Engineer: The surface this nanobody covers on TusB, a sulfurtransferase complex subunit from Microbulbifer, combines an acidic patch, a hydrophobic stretch of helix and strand, and the C-terminal tail.

The target is: MTLHIVSKSPYTSSALKECLGAFAQDDSLLLIEDGVYALRHEALETVPSTQIFCLEEDVAARGQQKLAANMDRVEMIDDARWVQLCTQHQPIVSWFR

The starting binder is: QVQLVESGGGLVQPGGSLRLSCAASGFTVSDYLMTWVRQAPGKGPEWIAVILGGRGATRTDSTKGRFTISRDNAKNTLYLQMTSLKPEDTALYYCAKMPNYPSEPDYRGPGTQVTVSS

Folding the sequences together gives this model.
Amino acid sequence: MTLHIVSKSPYTSSALKECLGAFAQDDSLLLIEDGVYALRHEALETVPSTQIFCLEEDVAARGQQKLAANMDRVEMIDDARWVQLCTQHQPIVSWFR
Amino acid sequence: QVQLVESGGGLVQPGGSLRLSCAASGFTVSDYLMTWVRQAPGKGPEWIAVILGGRGATRTDSTKGRFTISRDNAKNTLYLQMTSLKPEDTALYYCAKMPNYPSEPDYRGPGTQVTVSS
Repeated sequence: MTLHIVSKSPYTSSALKECLGAFAQDDSLLLIEDGVYALRHEALETVPSTQIFCLEEDVAARGQQKLAANMDRVEMIDDARWVQLCTQHQPIVSWFR
Repeated sequence: QVQLVESGGGLVQPGGSLRLSCAASGFTVSDYLMTWVRQAPGKGPEWIAVILGGRGATRTDSTKGRFTISRDNAKNTLYLQMTSLKPEDTALYYCAKMPNYPSEPDYRGPGTQVTVSS
């Protein structure tokens, strides 16, 4: 099970698109920094039935808290949970382009 | 060639502090998810901190906020600041570089020993 971390906005980079090209059914997606704008992007609908995580501080800083709270398949997490996710997945891949 | 070399470990009394360094070569540390991992004798590896982009995070459940990860991009070096050290923090500490592509391997350094005892 791979943890994919996307840190760039789908509106300004191809990070999410490239991530989805390598995304397997049992993989997890973590959105951090500007990557949390993926919550607004239609490409997120193409993510297989998986767990989607986002850092709560990054979501709040970018005004996405209401959107994230209303999405059943999205979990807002804190920093400690981020490190815990990394321990629960192999490999861990970061997408920044 | 990717290389990671840790330093700054040693013997320290309970309540003491250490700053571990991870000098990297062959890649730019700010372009990758970097981690600190510790392994005590007879135990599995424990991920204790991660850093990516402008954000670092540590495990608060096992370290109780005593550890901080940071990076100096000009020196291409990763740090772990440890405070209020306890005997249960005794372990081999190493840094690791996570891949940017699913087919790439991760890399780790040989580690630096931290021993906390009276």

Analyst: Numbering runs sequentially along each chain, not by an antibody scheme. Every structure and every effect of a change is computed rather than measured.

Engineer: Binder L33 in CDR1 grazes target I5, I92 and S94. Binder R55 in CDR2 rests on target L55 and W82 and forms salt bridges with E57, D58 and D79. Is L33D+R55L harmful or helpful?

Analyst: Very harmful, the prediction says, and no reliable pose emerges. Losing salt bridges and placing a charge near hydrophobic residues could both cost, but their effects can't be separated.

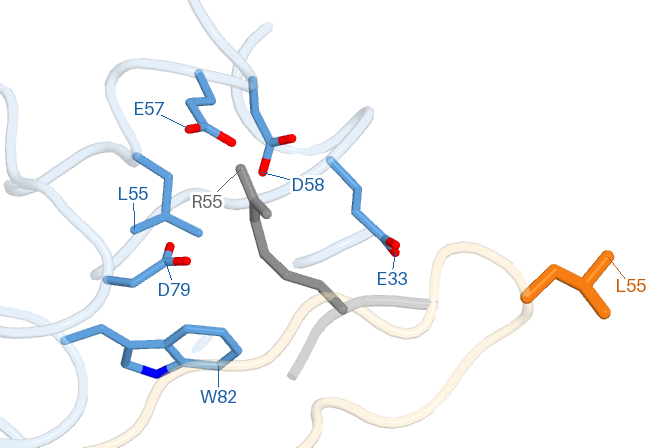
R55L laid onto the earlier pose, with the old side chain gray, the new one orange, and target residues including E57, D58 and D79 blue. Throughout, dashed lines are the polar contacts of just the one model drawn; some don't hold up in repeat predictions, and the text doesn't count them.

Engineer: Binder N100 in CDR3 hydrogen-bonds to target S94 and lies against F96. Does N100A represent an improvement?

Analyst: No; predicted binding is neither better nor worse. Alanine keeps F96 but loses the hydrogen bond. New contacts may compensate, including bonds from binder Y32 and Y101 to target R97 and E18, respectively.

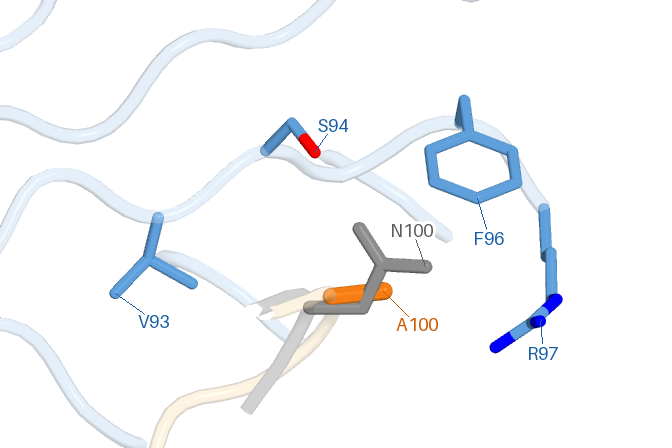
N100A beside target S94, F96 and R97.

Engineer: Binder R55 pairs with the acidic patch, while M98 in CDR3 only brushes target I92. Would the binder bind better or worse after R55G+M98G?

Analyst: Worse, by prediction, with no dependable placement. Glycines remove both side chains and may loosen the loops, so either change could be responsible.

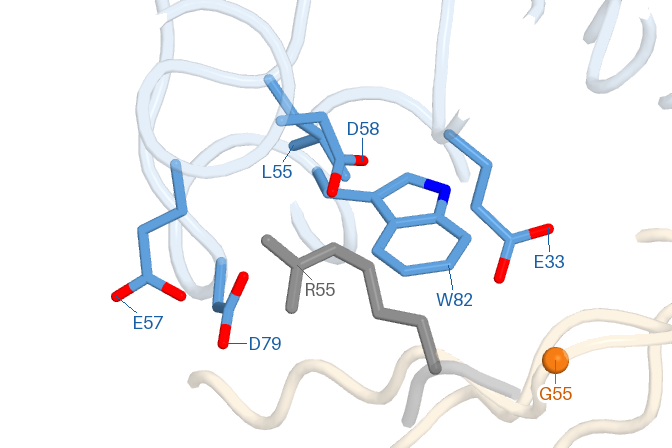
R55G laid onto the earlier pose, near target E57, D58, D79 and W82.

Engineer: Is M98E alone, at that light contact with target I92, an improvement over the working design?

Analyst: No, it's a predicted step backward. The pose is uncertain, though a carboxylate may be poorly suited to nonpolar surroundings.

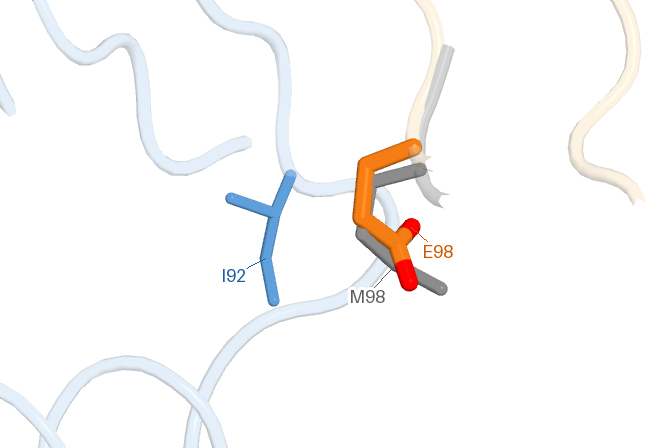
M98E beside target I92.

Engineer: Binder R59 in CDR2 leans on target V83, and binder N100 meets S94 and F96. Is R59Y+N100M harmful or helpful?

Analyst: Strongly harmful, as modelled. With no trustworthy pose, contacts can't say which change is at fault. The starting sequence remains the working design.

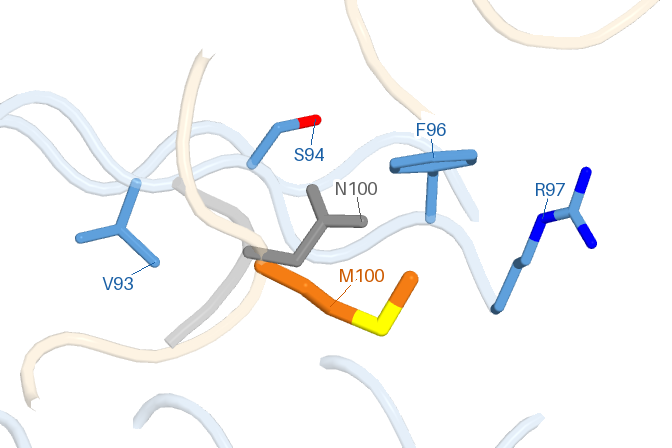
N100M beside target S94, F96 and R97.

Engineer: Binder P99 in CDR3 makes a backbone-to-backbone hydrogen bond with target S94. Does P99R represent an improvement in binding?

Analyst: Yes, a predicted improvement, and it joins the working design. Arginine keeps that bond and adds contact with target P91 and V93. Its long aliphatic stem probably covers surface that proline cannot reach.

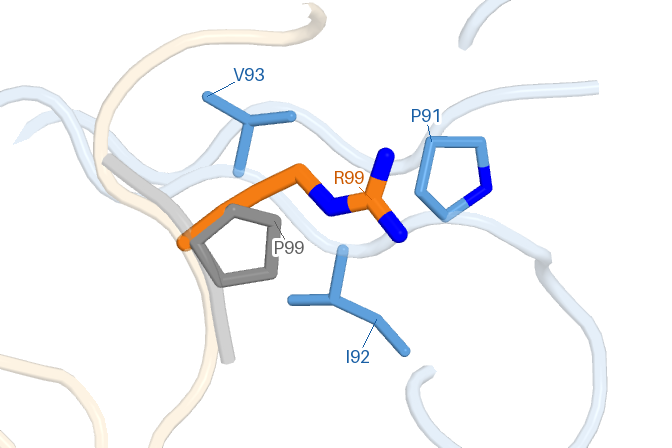
P99R beside target P91, I92 and V93.

Engineer: Binder D106 in CDR3 has no consistent contact with the target. Would binding be better or worse after D106S?

Analyst: Far worse, in the prediction, and the binder finds no clear position. Direct contacts don't explain this; the aspartate may help hold CDR3 in shape.

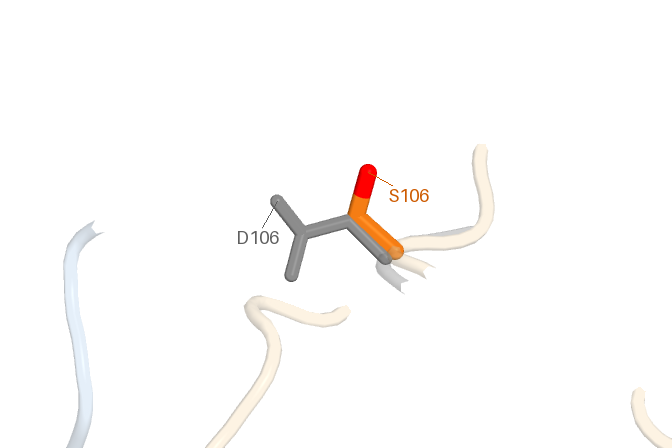
D106S laid onto the earlier pose, with no target residue close enough to draw.

Engineer: Binder M98 still grazes target I92. With R99 present, is M98E an improvement over the working design?

Analyst: No, it's a large computed step backward. Glutamate also grazes I92, but binder L52 loses target I5, and binder Y101 loses its hydrogen bond to target R97. The charge may disturb how the loops sit.

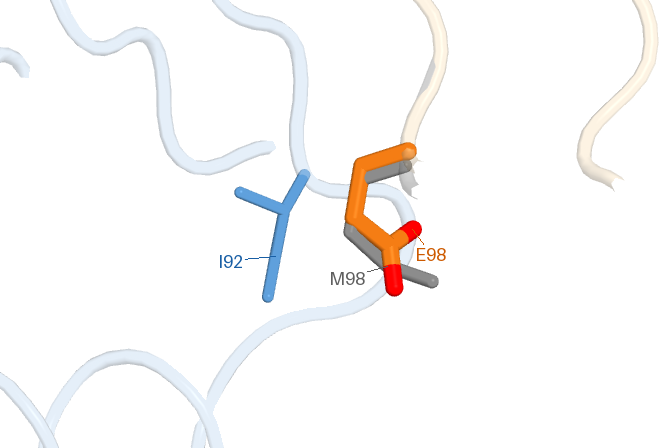
M98E beside target I92.

Engineer: Binder T58 in CDR2 lightly touches target A80 and V83, while binder N100 bonds to S94 and rests on F96. Is T58S+N100S harmful or helpful?

Analyst: Helpful, the prediction suggests, so both enter the working design. S58 keeps the same faint contacts. S100 stays on target F96 and bonds to R97 instead of S94, and binder Y32 also reaches F96. A better fit to the tail is plausible, though this pair alone can't assign credit.

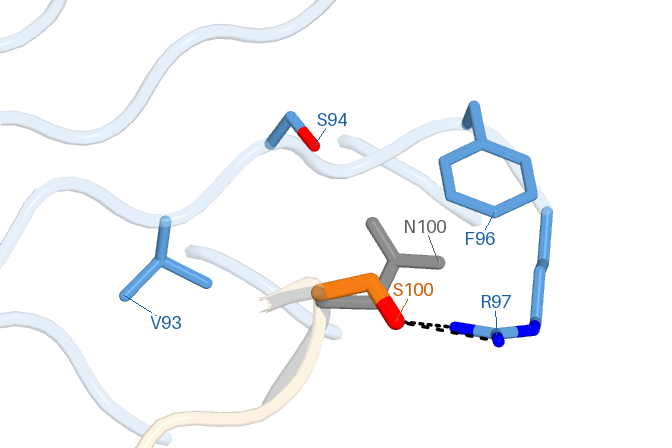
N100S beside target S94, F96 and R97.

Engineer: Binder M98 brushes target I92, and binder R99 covers P91 and V93 while bonding to S94. Does M98E+R99V represent an improvement?

Analyst: No, a large predicted regression, without a convincing pose. Both the added acid and the shorter side chain may contribute.

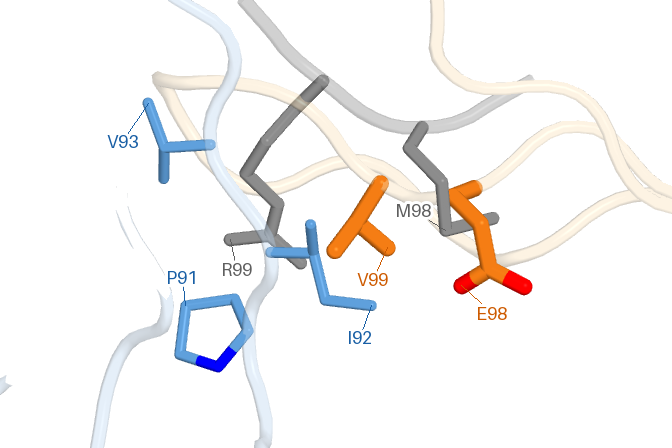
M98E+R99V beside target P91, I92 and V93.

Engineer: Would binding be better or worse after R99V alone, replacing the arginine lying across target P91 and V93?

Analyst: Much worse, as computed. Valine keeps V93 and the S94 backbone bond but misses P91, and binder S100 and Y101 both lose their bonds to target R97. A short hydrophobic side chain seems insufficient.

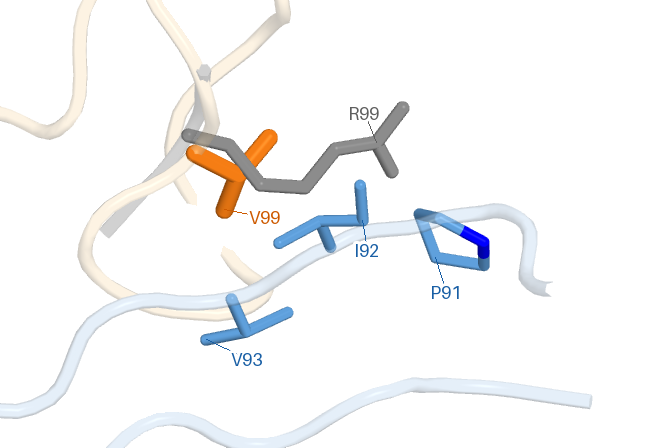
R99V beside target P91, I92 and V93.

Engineer: Binder S100 contacts target F96 and R97, and binder P102 sits against W95. Is S100A+P102L an improvement over the working design?

Analyst: No, it's predicted to be on par, and isn't kept. A100 retains F96 without the R97 bond, and L102 meets target V93 instead of W95. Either the lost contacts are dispensable or the changes offset each other.

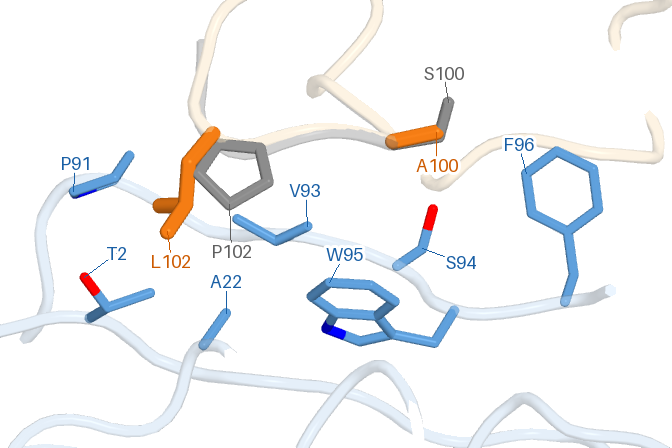
S100A+P102L with target residues including V93, W95 and F96.

Engineer: Is S100N harmful or helpful, restoring asparagine where serine touches target F96 and bonds to R97?

Analyst: Harmful, by prediction. Asparagine keeps F96 and bonds to target S94 again, while binder Y32 leaves F96 and Y101 leaves R97. A smaller residue may let those tyrosines settle against the tail, although alanine earlier gives no net gain.

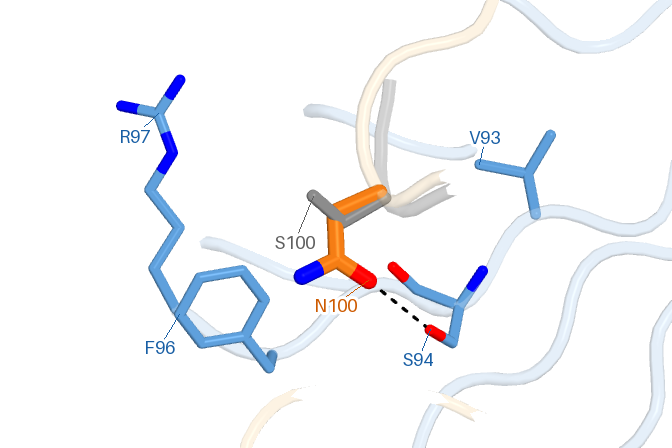
S100N beside target S94, F96 and R97.

Engineer: Binder R55 now forms salt bridges with target E57 and D79 and lies against L55 and W82. Does R55I represent an improvement?

Analyst: No, a large computed regression. Isoleucine keeps both hydrophobic contacts but forms no salt bridges, and binder Y101 loses its bond to target R97. Charge pairing appears to be what this patch rewards.

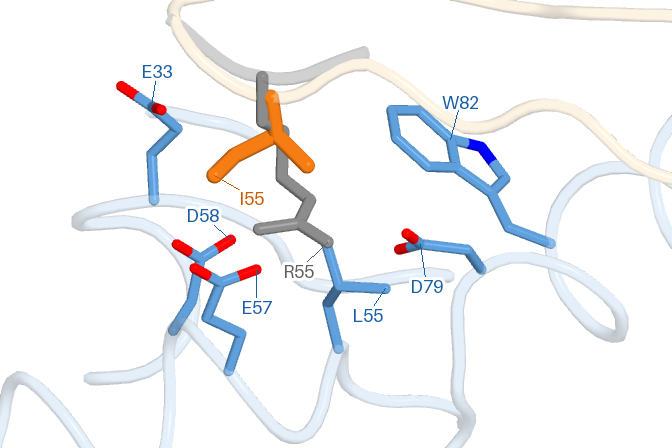
R55I among target L55, E57, D79 and W82.

Engineer: Binder S58 just reaches target A80 and V83. Would binding be better or worse after S58T?

Analyst: Neither; it's expected to be similar, and serine stays. Threonine makes the same faint contacts, so its methyl group seems immaterial. That points to N100S as the source of the earlier paired gain.

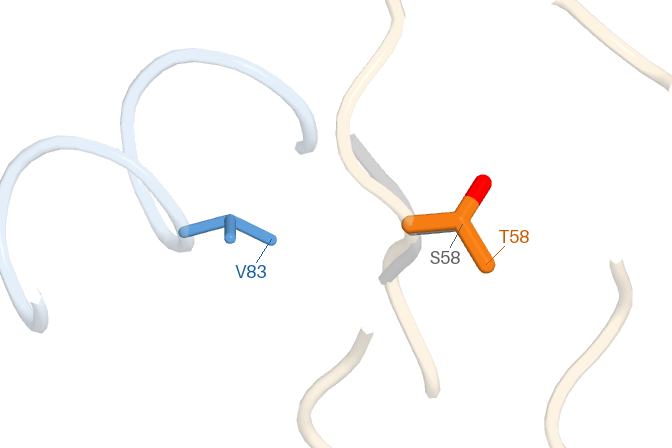
S58T beside target V83.

Engineer: Is R99G, removing the binder side chain that spans target P91 and V93, an improvement over the working design?

Analyst: No, it's a big step backward in the prediction. The S94 backbone bond survives, but both side-chain contacts go, as does binder Y101's bond to target R97. Backbone pairing alone looks inadequate, and glycine may also slacken the loop.

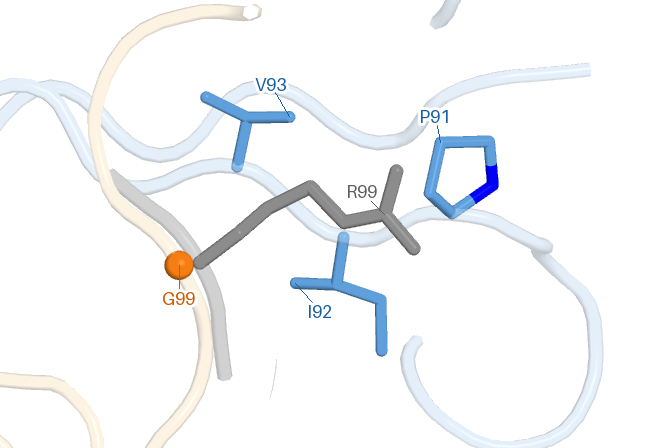
R99G beside target P91, I92 and V93.

Engineer: Binder M98 remains in slight contact with target I92. With both serines present, is M98E harmful or helpful?

Analyst: Very harmful, as modelled. Glutamate still skims I92, but binder L52 again loses target I5, and Y101 its bond to R97. Binder Y32 gains a bond to R97 and Y101 meets W95, apparently without making up the loss. Methionine may support the loops' arrangement.

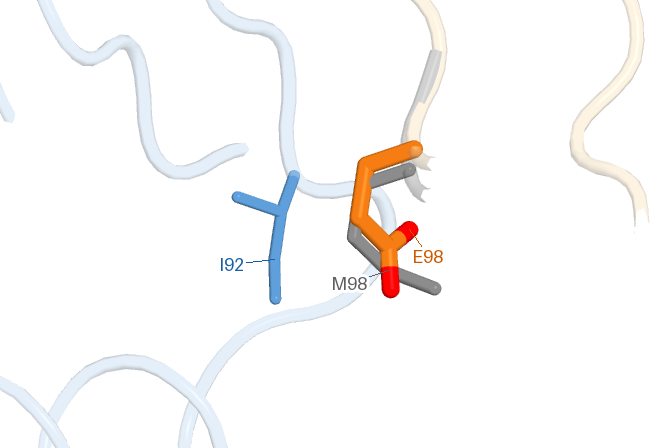
M98E beside target I92.

Engineer: Which design comes out best overall?

Analyst: The one carrying T58S+P99R+N100S. It is predicted to bind far better than the start, with moderate confidence in the modelled interface.

Its sequence is: QVQLVESGGGLVQPGGSLRLSCAASGFTVSDYLMTWVRQAPGKGPEWIAVILGGRGASRTDSTKGRFTISRDNAKNTLYLQMTSLKPEDTALYYCAKMRSYPSEPDYRGPGTQVTVSS

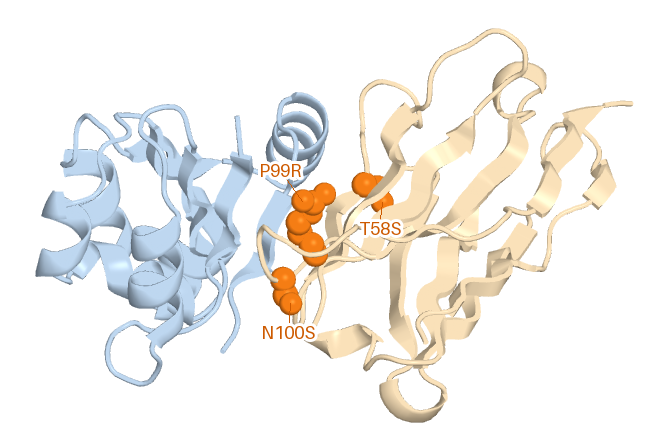
The whole final complex, with the target pale blue, the binder pale orange and the side chains that differ from the start as orange spheres.

Engineer: What does this target want from a binder?

Analyst: The predictions favor two binder arginines: R55 to pair with target E57 and D79, and R99 to stretch across P91 and V93 while its backbone bonds to S94. They prefer serine to asparagine at position 100, beside target F96 and R97. Binder W47, V50 and L52 cover the hydrophobic surface around target W82, C86 and I92, though no variant tests them. Position 58 accepts serine or threonine.

They disfavor short, uncharged replacements for either arginine, glutamate at 98 and serine at 106. Binder M98 and D106 have little or no contact with the target, yet both appear worth keeping.